Designing a minibinder against a cupin domain

A tryptophan on a beta strand sits at the centre of our site, with other aromatic rings beside it and charged residues around the rim. It belongs to the target, an (S)-ureidoglycine aminohydrolase cupin domain-containing protein. Every structure and effect we discuss is computed, and none has been confirmed by experiment.

The target sequence: MASLLTTSTFSYSPVNSGPRGLRKSRNSSISIQGHCVKAMKSLEELYNVKVERKVSPEKLAQLGVSKWSVWKTGKSKFPWDWQVDQLVYIEEGEVRVVPEGSKRFMQFVAGDLIRYPKWFEADLWFNGPYQERYSFRAYGDDN

The starting binder, 65 residues long: GVEYEFDDENNILIFIIDGEPIYVSADEADSKIRNLFQRGDFSPEDLEIIRKAHREFFKRLEAQQ

Predicted complex (target, then binder):
Amino acid sequence: MASLLTTSTFSYSPVNSGPRGLRKSRNSSISIQGHCVKAMKSLEELYNVKVERKVSPEKLAQLGVSKWSVWKTGKSKFPWDWQVDQLVYIEEGEVRVVPEGSKRFMQFVAGDLIRYPKWFEADLWFNGPYQERYSFRAYGDDN
Amino acid sequence: GVEYEFDDENNILIFIIDGEPIYVSADEADSKIRNLFQRGDFSPEDLEIIRKAHREFFKRLEAQQ
Repeated sequence: MASLLTTSTFSYSPVNSGPRGLRKSRNSSISIQGHCVKAMKSLEELYNVKVERKVSPEKLAQLGVSKWSVWKTGKSKFPWDWQVDQLVYIEEGEVRVVPEGSKRFMQFVAGDLIRYPKWFEADLWFNGPYQERYSFRAYGDDN
Repeated sequence: GVEYEFDDENNILIFIIDGEPIYVSADEADSKIRNLFQRGDFSPEDLEIIRKAHREFFKRLEAQQ
């Protein structure tokens, strides 16, 4: 009855359970290797800064963002080092985050949810009106 | 110049800036200290004093757990 579907799903399994032969038979592994060589770590990955872009209203409600503290600034630039893990939801504007020792920057905009890890150090650049909501999240609170 | 002291009994960081005290609780530290930085009117030396105070404040808070 479901033999065709069962057969196709199951043929995944046996030869492929551990075996890398399925990968090889597709030659996807070669293409994947090419992609892996091209896939350099982003600045976010290097500095363990997590970002979700264009966060859904459902996620914001789940997190209770409307109850978080608010911080705002105009155009400004200053160094910062996080003494506690911090979740940030950006409501207006943008920030450029230049990690200490880096010539590159991360850029976050309204709609982004960011988690900055404890001990991260960076210069923060605000090119205009900016507003965020933030909450302190010790590693164990939210995780 | 910027000076600071700690009220460890009440977990308060106190900045003295141009003779005016600014009281900072742990809950307020992020916003109030960022507001100082974004003013843009501190010398590099004074900014480093503020950064040092911020780091030491949280070390003191952790030591009291």

That tryptophan is target W80. The binder's first helix surrounds it with D30, I33, R34 and F37, while the second sets R51, H54, R55 and F58 along the target stretch from P79 to V84. Each design makes one or more swaps in the template, our best design so far.

Would R34H+F58Y make a stronger or a weaker candidate? Weaker, the prediction says. Binder R34 lies against target W71, F78 and W80 and forms a salt bridge with E132, while binder F58 rests on target Q83 and V84. Histidine is probably too short and too weakly charged to keep that bridge, but the design cannot be placed reliably, and either swap could be responsible.

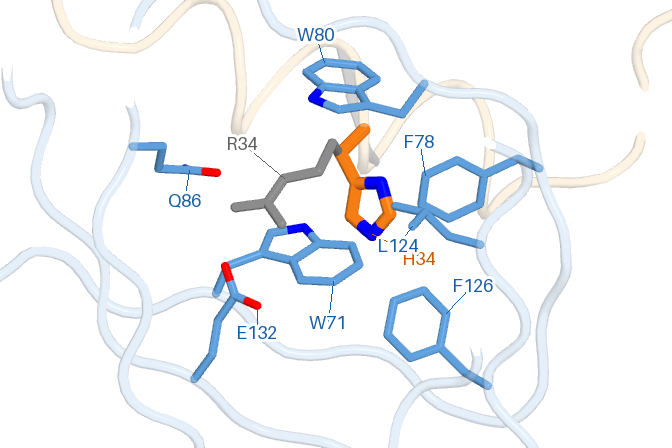
R34H laid onto the template's pose near target W71, F78, W80 and E132, with the old side chain gray, the new one orange and target residues blue. Dashes in these pictures mark polar contacts in a single prediction; the text follows the consensus of the predictions, so the two can differ.

How would you characterise the effect of R34W+R51F? Unfavourable: predicted binding suffers, and the binder's position becomes uncertain. Rings might seem suited to an aromatic site, but tryptophan cannot pair with the charge of target E132. The second swap also replaces the arginine that lay against target P79.

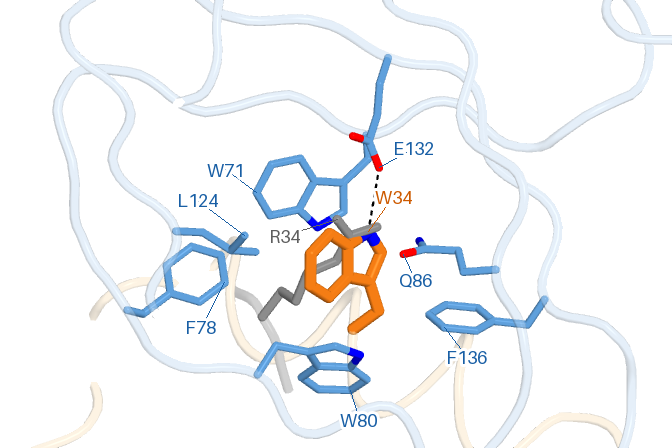
R34W among target W71, F78, W80 and E132.

Should we welcome H54E or worry about it? Worry, as binding is predicted to worsen. In the second helix, H54 leans on target W80 and Q83. Glutamate gives up the ring and brings negative charge near target D81, so repulsion is plausible, though we have no dependable structure to show it.

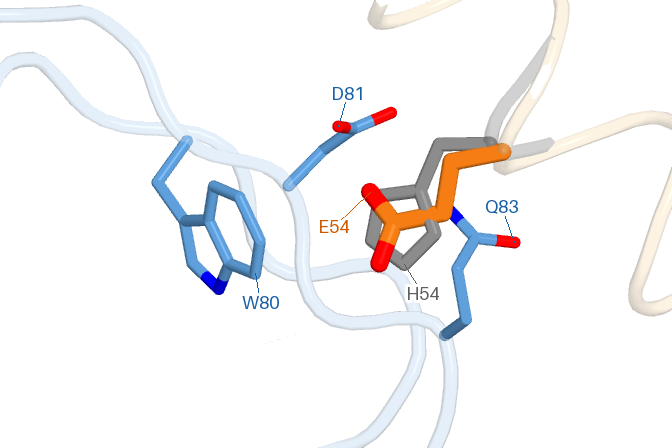
H54E laid onto the template's pose beside target W80, D81 and Q83.

Would you expect I33R+R55K to help the binder engage? No, it is expected to hinder engagement, and no clear arrangement emerges. Binder I33 offers target W80 a nonpolar surface, which arginine replaces with a charge. Lysine at 55 stays positive but lacks the broad, forked tip with which arginine can hold target D81.

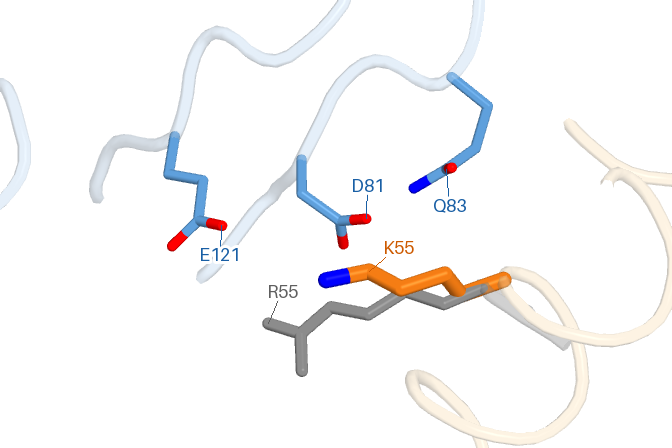
R55K near target D81, Q83 and E121.

True or false: I33M+R51I binds less tightly than the template? True, as modelled. The swaps alter the binder's contacts with target W80 and P79. Both new side chains are reasonable partners for nonpolar rings, and without a trustworthy placement the contacts leave this loss unexplained.

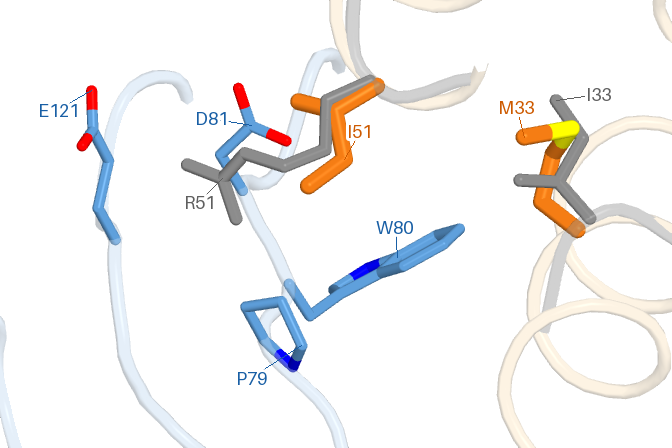
I33M+R51I laid onto the template's pose by target P79, W80 and D81.

Is D27E+S31T a stronger or a weaker candidate? Stronger, by prediction, and it becomes the template. In the first helix, S31 only grazes target W71 and Y134, whereas threonine settles against W71 and hydrogen bonds to Y134, plausibly because it adds a methyl while keeping the hydroxyl. Binder E27 makes only glancing contact, and binder R51 gains a salt bridge to target D81. We cannot divide the credit between the swaps.

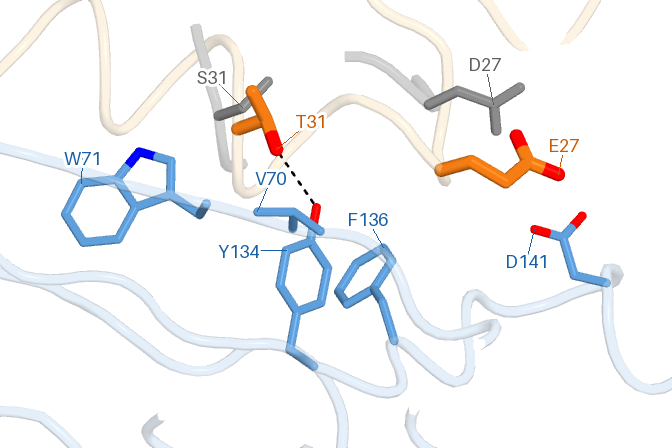
D27E+S31T beside target V70, W71, Y134 and F136.

What is the effect of H54R? Unfavourable: modelled binding suffers. Arginine might complement target D81, but it sacrifices the compact ring against target W80 and Q83. On this template the design finds no convincing fit, so the cause stays open.

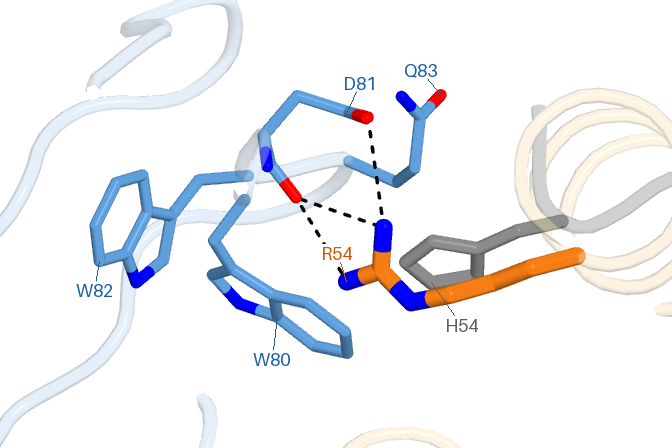
H54R near target W80, D81 and Q83.

Is R55S+Q65L cause for hope or concern? Concern: binding is predicted to worsen sharply, with no settled placement. Serine is probably too short to replace binder R55, which forms a salt bridge with target D81 and touches Q83. At the binder's tail, leucine's side chain cannot supply a hydrogen bond like that of Q65 to target N143.

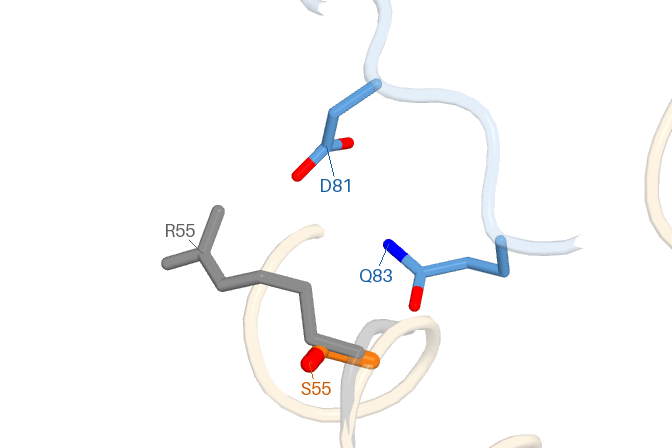
R55S beside target D81 and Q83.

Would D41N+H54N help engagement? No, it is predicted to hinder it. Binder position 41, in a loop, makes no lasting target contact either way. Asparagine at 54 only brushes target W80 and Q83, and binder D30 loses its contact with W80, suggesting that thinner coverage of the tryptophan is the cost here.

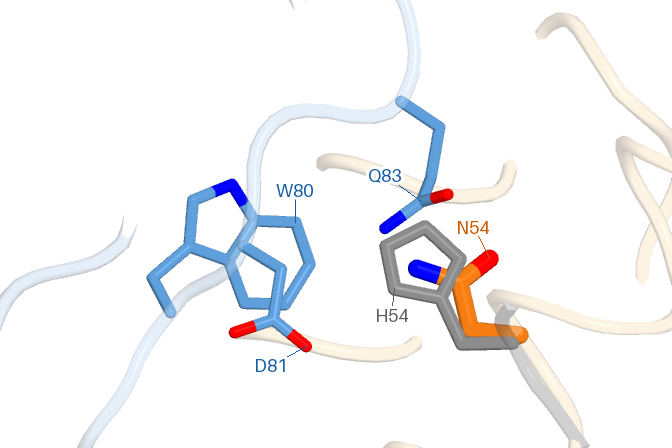
H54N beside target W80, D81 and Q83.

True or false: Q38P binds less tightly than the template? True, and by a large predicted margin. Binder Q38 hydrogen bonds to target T73. Proline cannot donate such a bond and may distort the first helix, which could explain why the design has no reliable position.

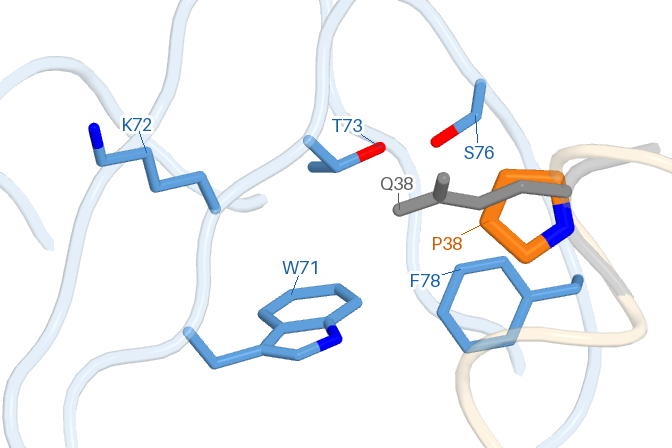
Q38P near target W71, T73, S76 and F78.

Would Q38V be stronger or weaker? Much stronger, the prediction says, and we carry it forward. Binder position 38 gives up its hydrogen bond to target T73 and nestles against S76 and F78. A compact nonpolar side chain apparently suits this patch better than a long polar one.

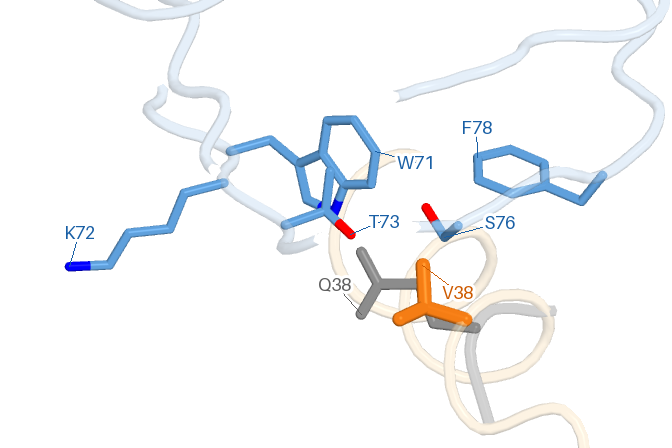
Q38V near target T73, S76 and F78.

How would you describe the effect of L47M+H54R? Favourable: predicted binding improves, and both swaps join the template. In the second helix, M47 reaches target P79, where leucine had no steady contact. Binder R54 stays against target W80 and holds D81 through a salt bridge and a hydrogen bond to its backbone. Remember that H54R alone lost ground earlier. The gain may come from methionine, or arginine may need M47 or V38 present.

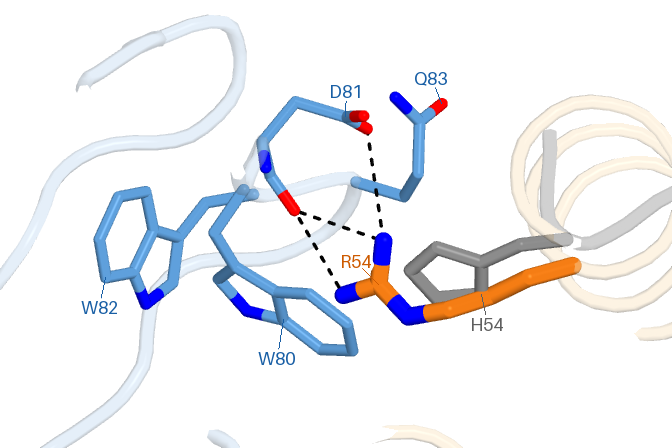
H54R alongside target W80, D81, W82 and Q83.

Should V38Q please us or trouble us? It should trouble us, since predicted binding falls steeply. Glutamine regains its hydrogen bond to target T73 but abandons valine's contacts with S76 and F78. This reversal supports the idea that snug packing is worth more here than that bond.

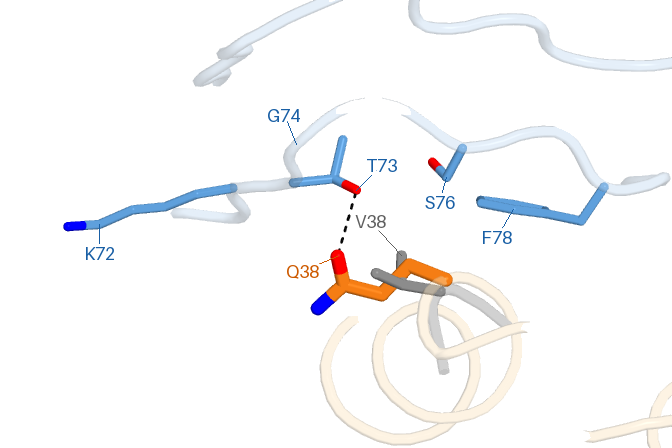
V38Q near target T73, S76 and F78, with the old binder laid onto the new pose.

Would you expect E28Q+R54N to help? No, modelled engagement seems about the same, and the template stands. Binder position 28 has no consistent target contact before or after. Asparagine at 54 loses the bonds to target D81 and merely skims W80 and Q83, so the contacts do not explain the tie. Perhaps those bonds add little, since binder R51 and R55 already pair with D81 in the template.

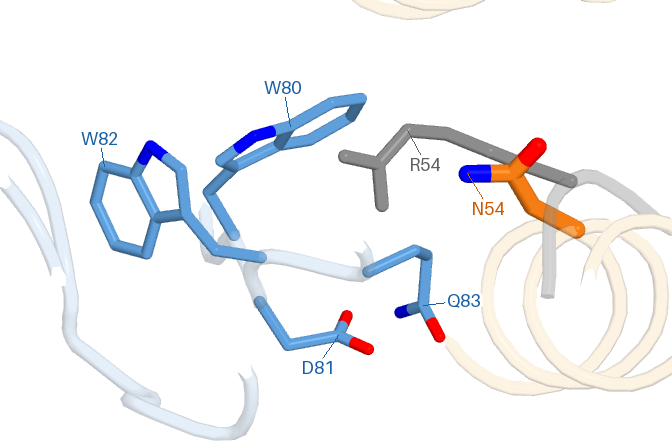
R54N near target W80, D81 and Q83.

True or false: F37I+R54M binds less tightly than the template? True, far less tightly by prediction. Binder I37 still meets target F78 and W80, though without an aromatic face. Binder M54 keeps contact with target W80 but loses D81, and binder D30 slips off W80. Since the previous design tolerates losing those D81 bonds, suspicion leans toward F37I.

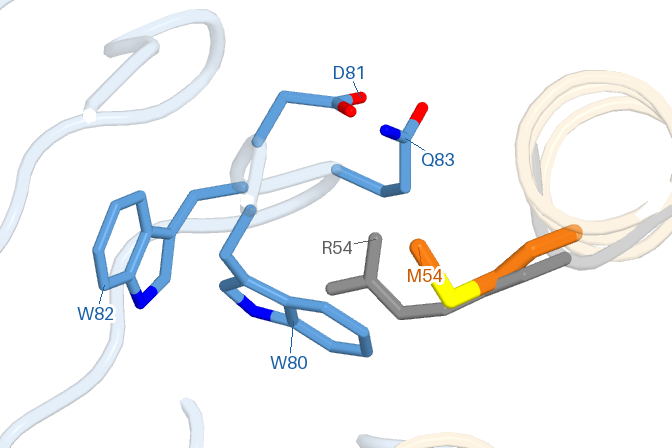
R54M near target W80, D81 and Q83.

Is F37V a stronger or a weaker candidate? Far weaker, as computed. Binder F37 spans target F78 and W80, whereas valine reaches only F78. This swap stands alone, and it suggests that the position needs a broad ring to cover both.

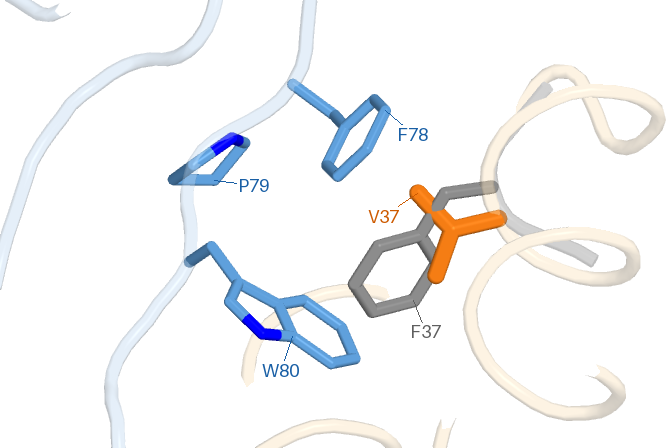
F37V beside target F78, P79 and W80.

What does V38L+R55K do to binding? The predicted effect is strongly unfavourable. Binder L38 touches target W71 and F78 but leaves S76, and binder K55 loses the salt bridge to target D81. Binder F37 also parts from target F78, and binder M47 and R51 from target P79. Leucine's bulk may shift the binder, or lysine may anchor it poorly.

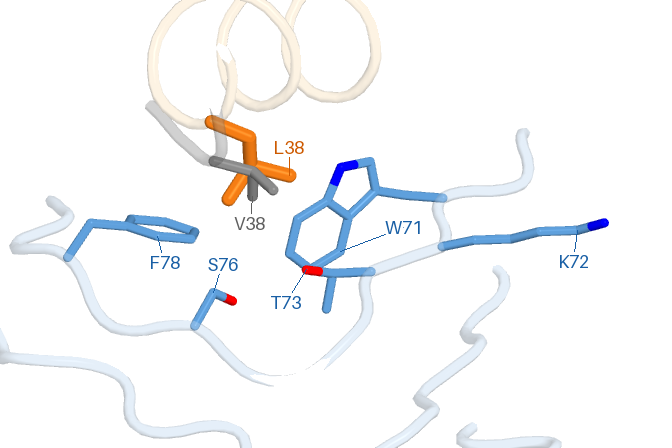
V38L among target W71, S76 and F78.

Should we be hopeful or wary about T31M+N35F? Wary: binding is predicted to worsen greatly, and the binder cannot be positioned with confidence. In the template, binder T31 hydrogen bonds to target Y134 and the backbone of V70, while binder N35 does so to target W71. Both replacements are larger and nonpolar, so lost bonds and crowding are plausible causes.

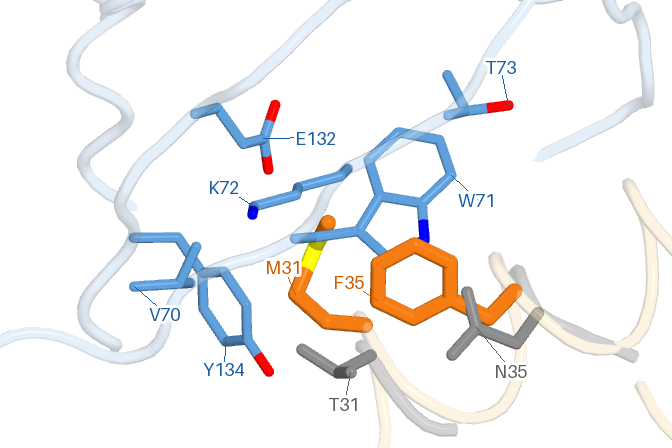
T31M+N35F laid onto the template's pose near target V70, W71 and Y134.

Would I33M+F37L help the binder engage? No, it is expected to hinder it badly. Binder M33 still touches target W80, and binder L37 still touches target F78 and W80, but binder D30 loses its contact with W80. Keeping the same neighbours apparently does not preserve the fit, and the missing ring at 37 is again a suspect.

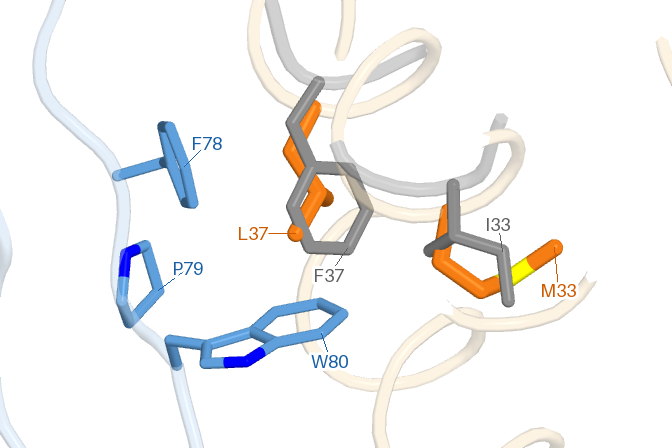
I33M+F37L beside target F78, P79 and W80.

The best design overall carries D27E+S31T+Q38V+L47M+H54R. It is predicted to bind far better than the starting binder, with a confidently modelled interface.

Its sequence: GVEYEFDDENNILIFIIDGEPIYVSAEEADTKIRNLFVRGDFSPEDMEIIRKARREFFKRLEAQQ

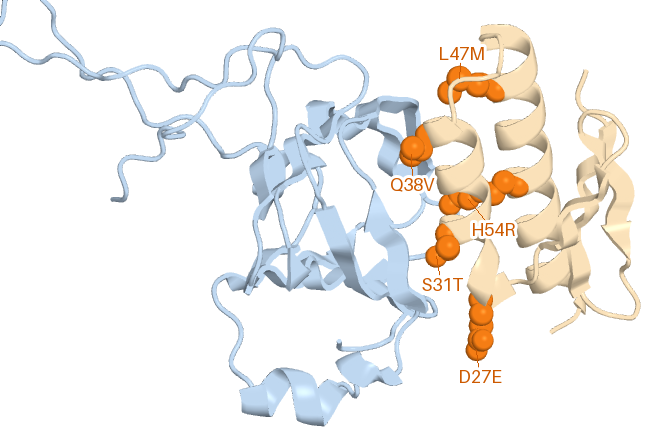
The final complex, with the target pale blue, the binder pale orange and the side chains changed from the start as orange spheres.

So what does this target want? Along the binder's first helix, the predictions favour close cover of the target's aromatic patch. The clearest evidence is for phenylalanine at 37, across target F78 and W80, and compact valine at 38, against target S76 and F78. Paired swaps lend less direct support to isoleucine at 33, arginine at 34 facing target E132, and small hydrogen-bonding side chains at 31 and 35. Binder D30 is never swapped, but several weaker designs lose its contact with target W80.

Along the second helix, the predictions favour methionine at 47 against target P79 and arginines at 51 and 55 facing target D81, though none is tested alone. Binder F58 and E62 complete the interface, the latter pairing with target K118. Position 54 depends on its surroundings, with arginine and asparagine faring similarly in the improved binder. The predictions discourage glutamate at 54, aliphatic replacements at 37, and proline or glutamine at 38, and they counsel caution even with mild-looking swaps such as leucine at 38 or lysine at 55.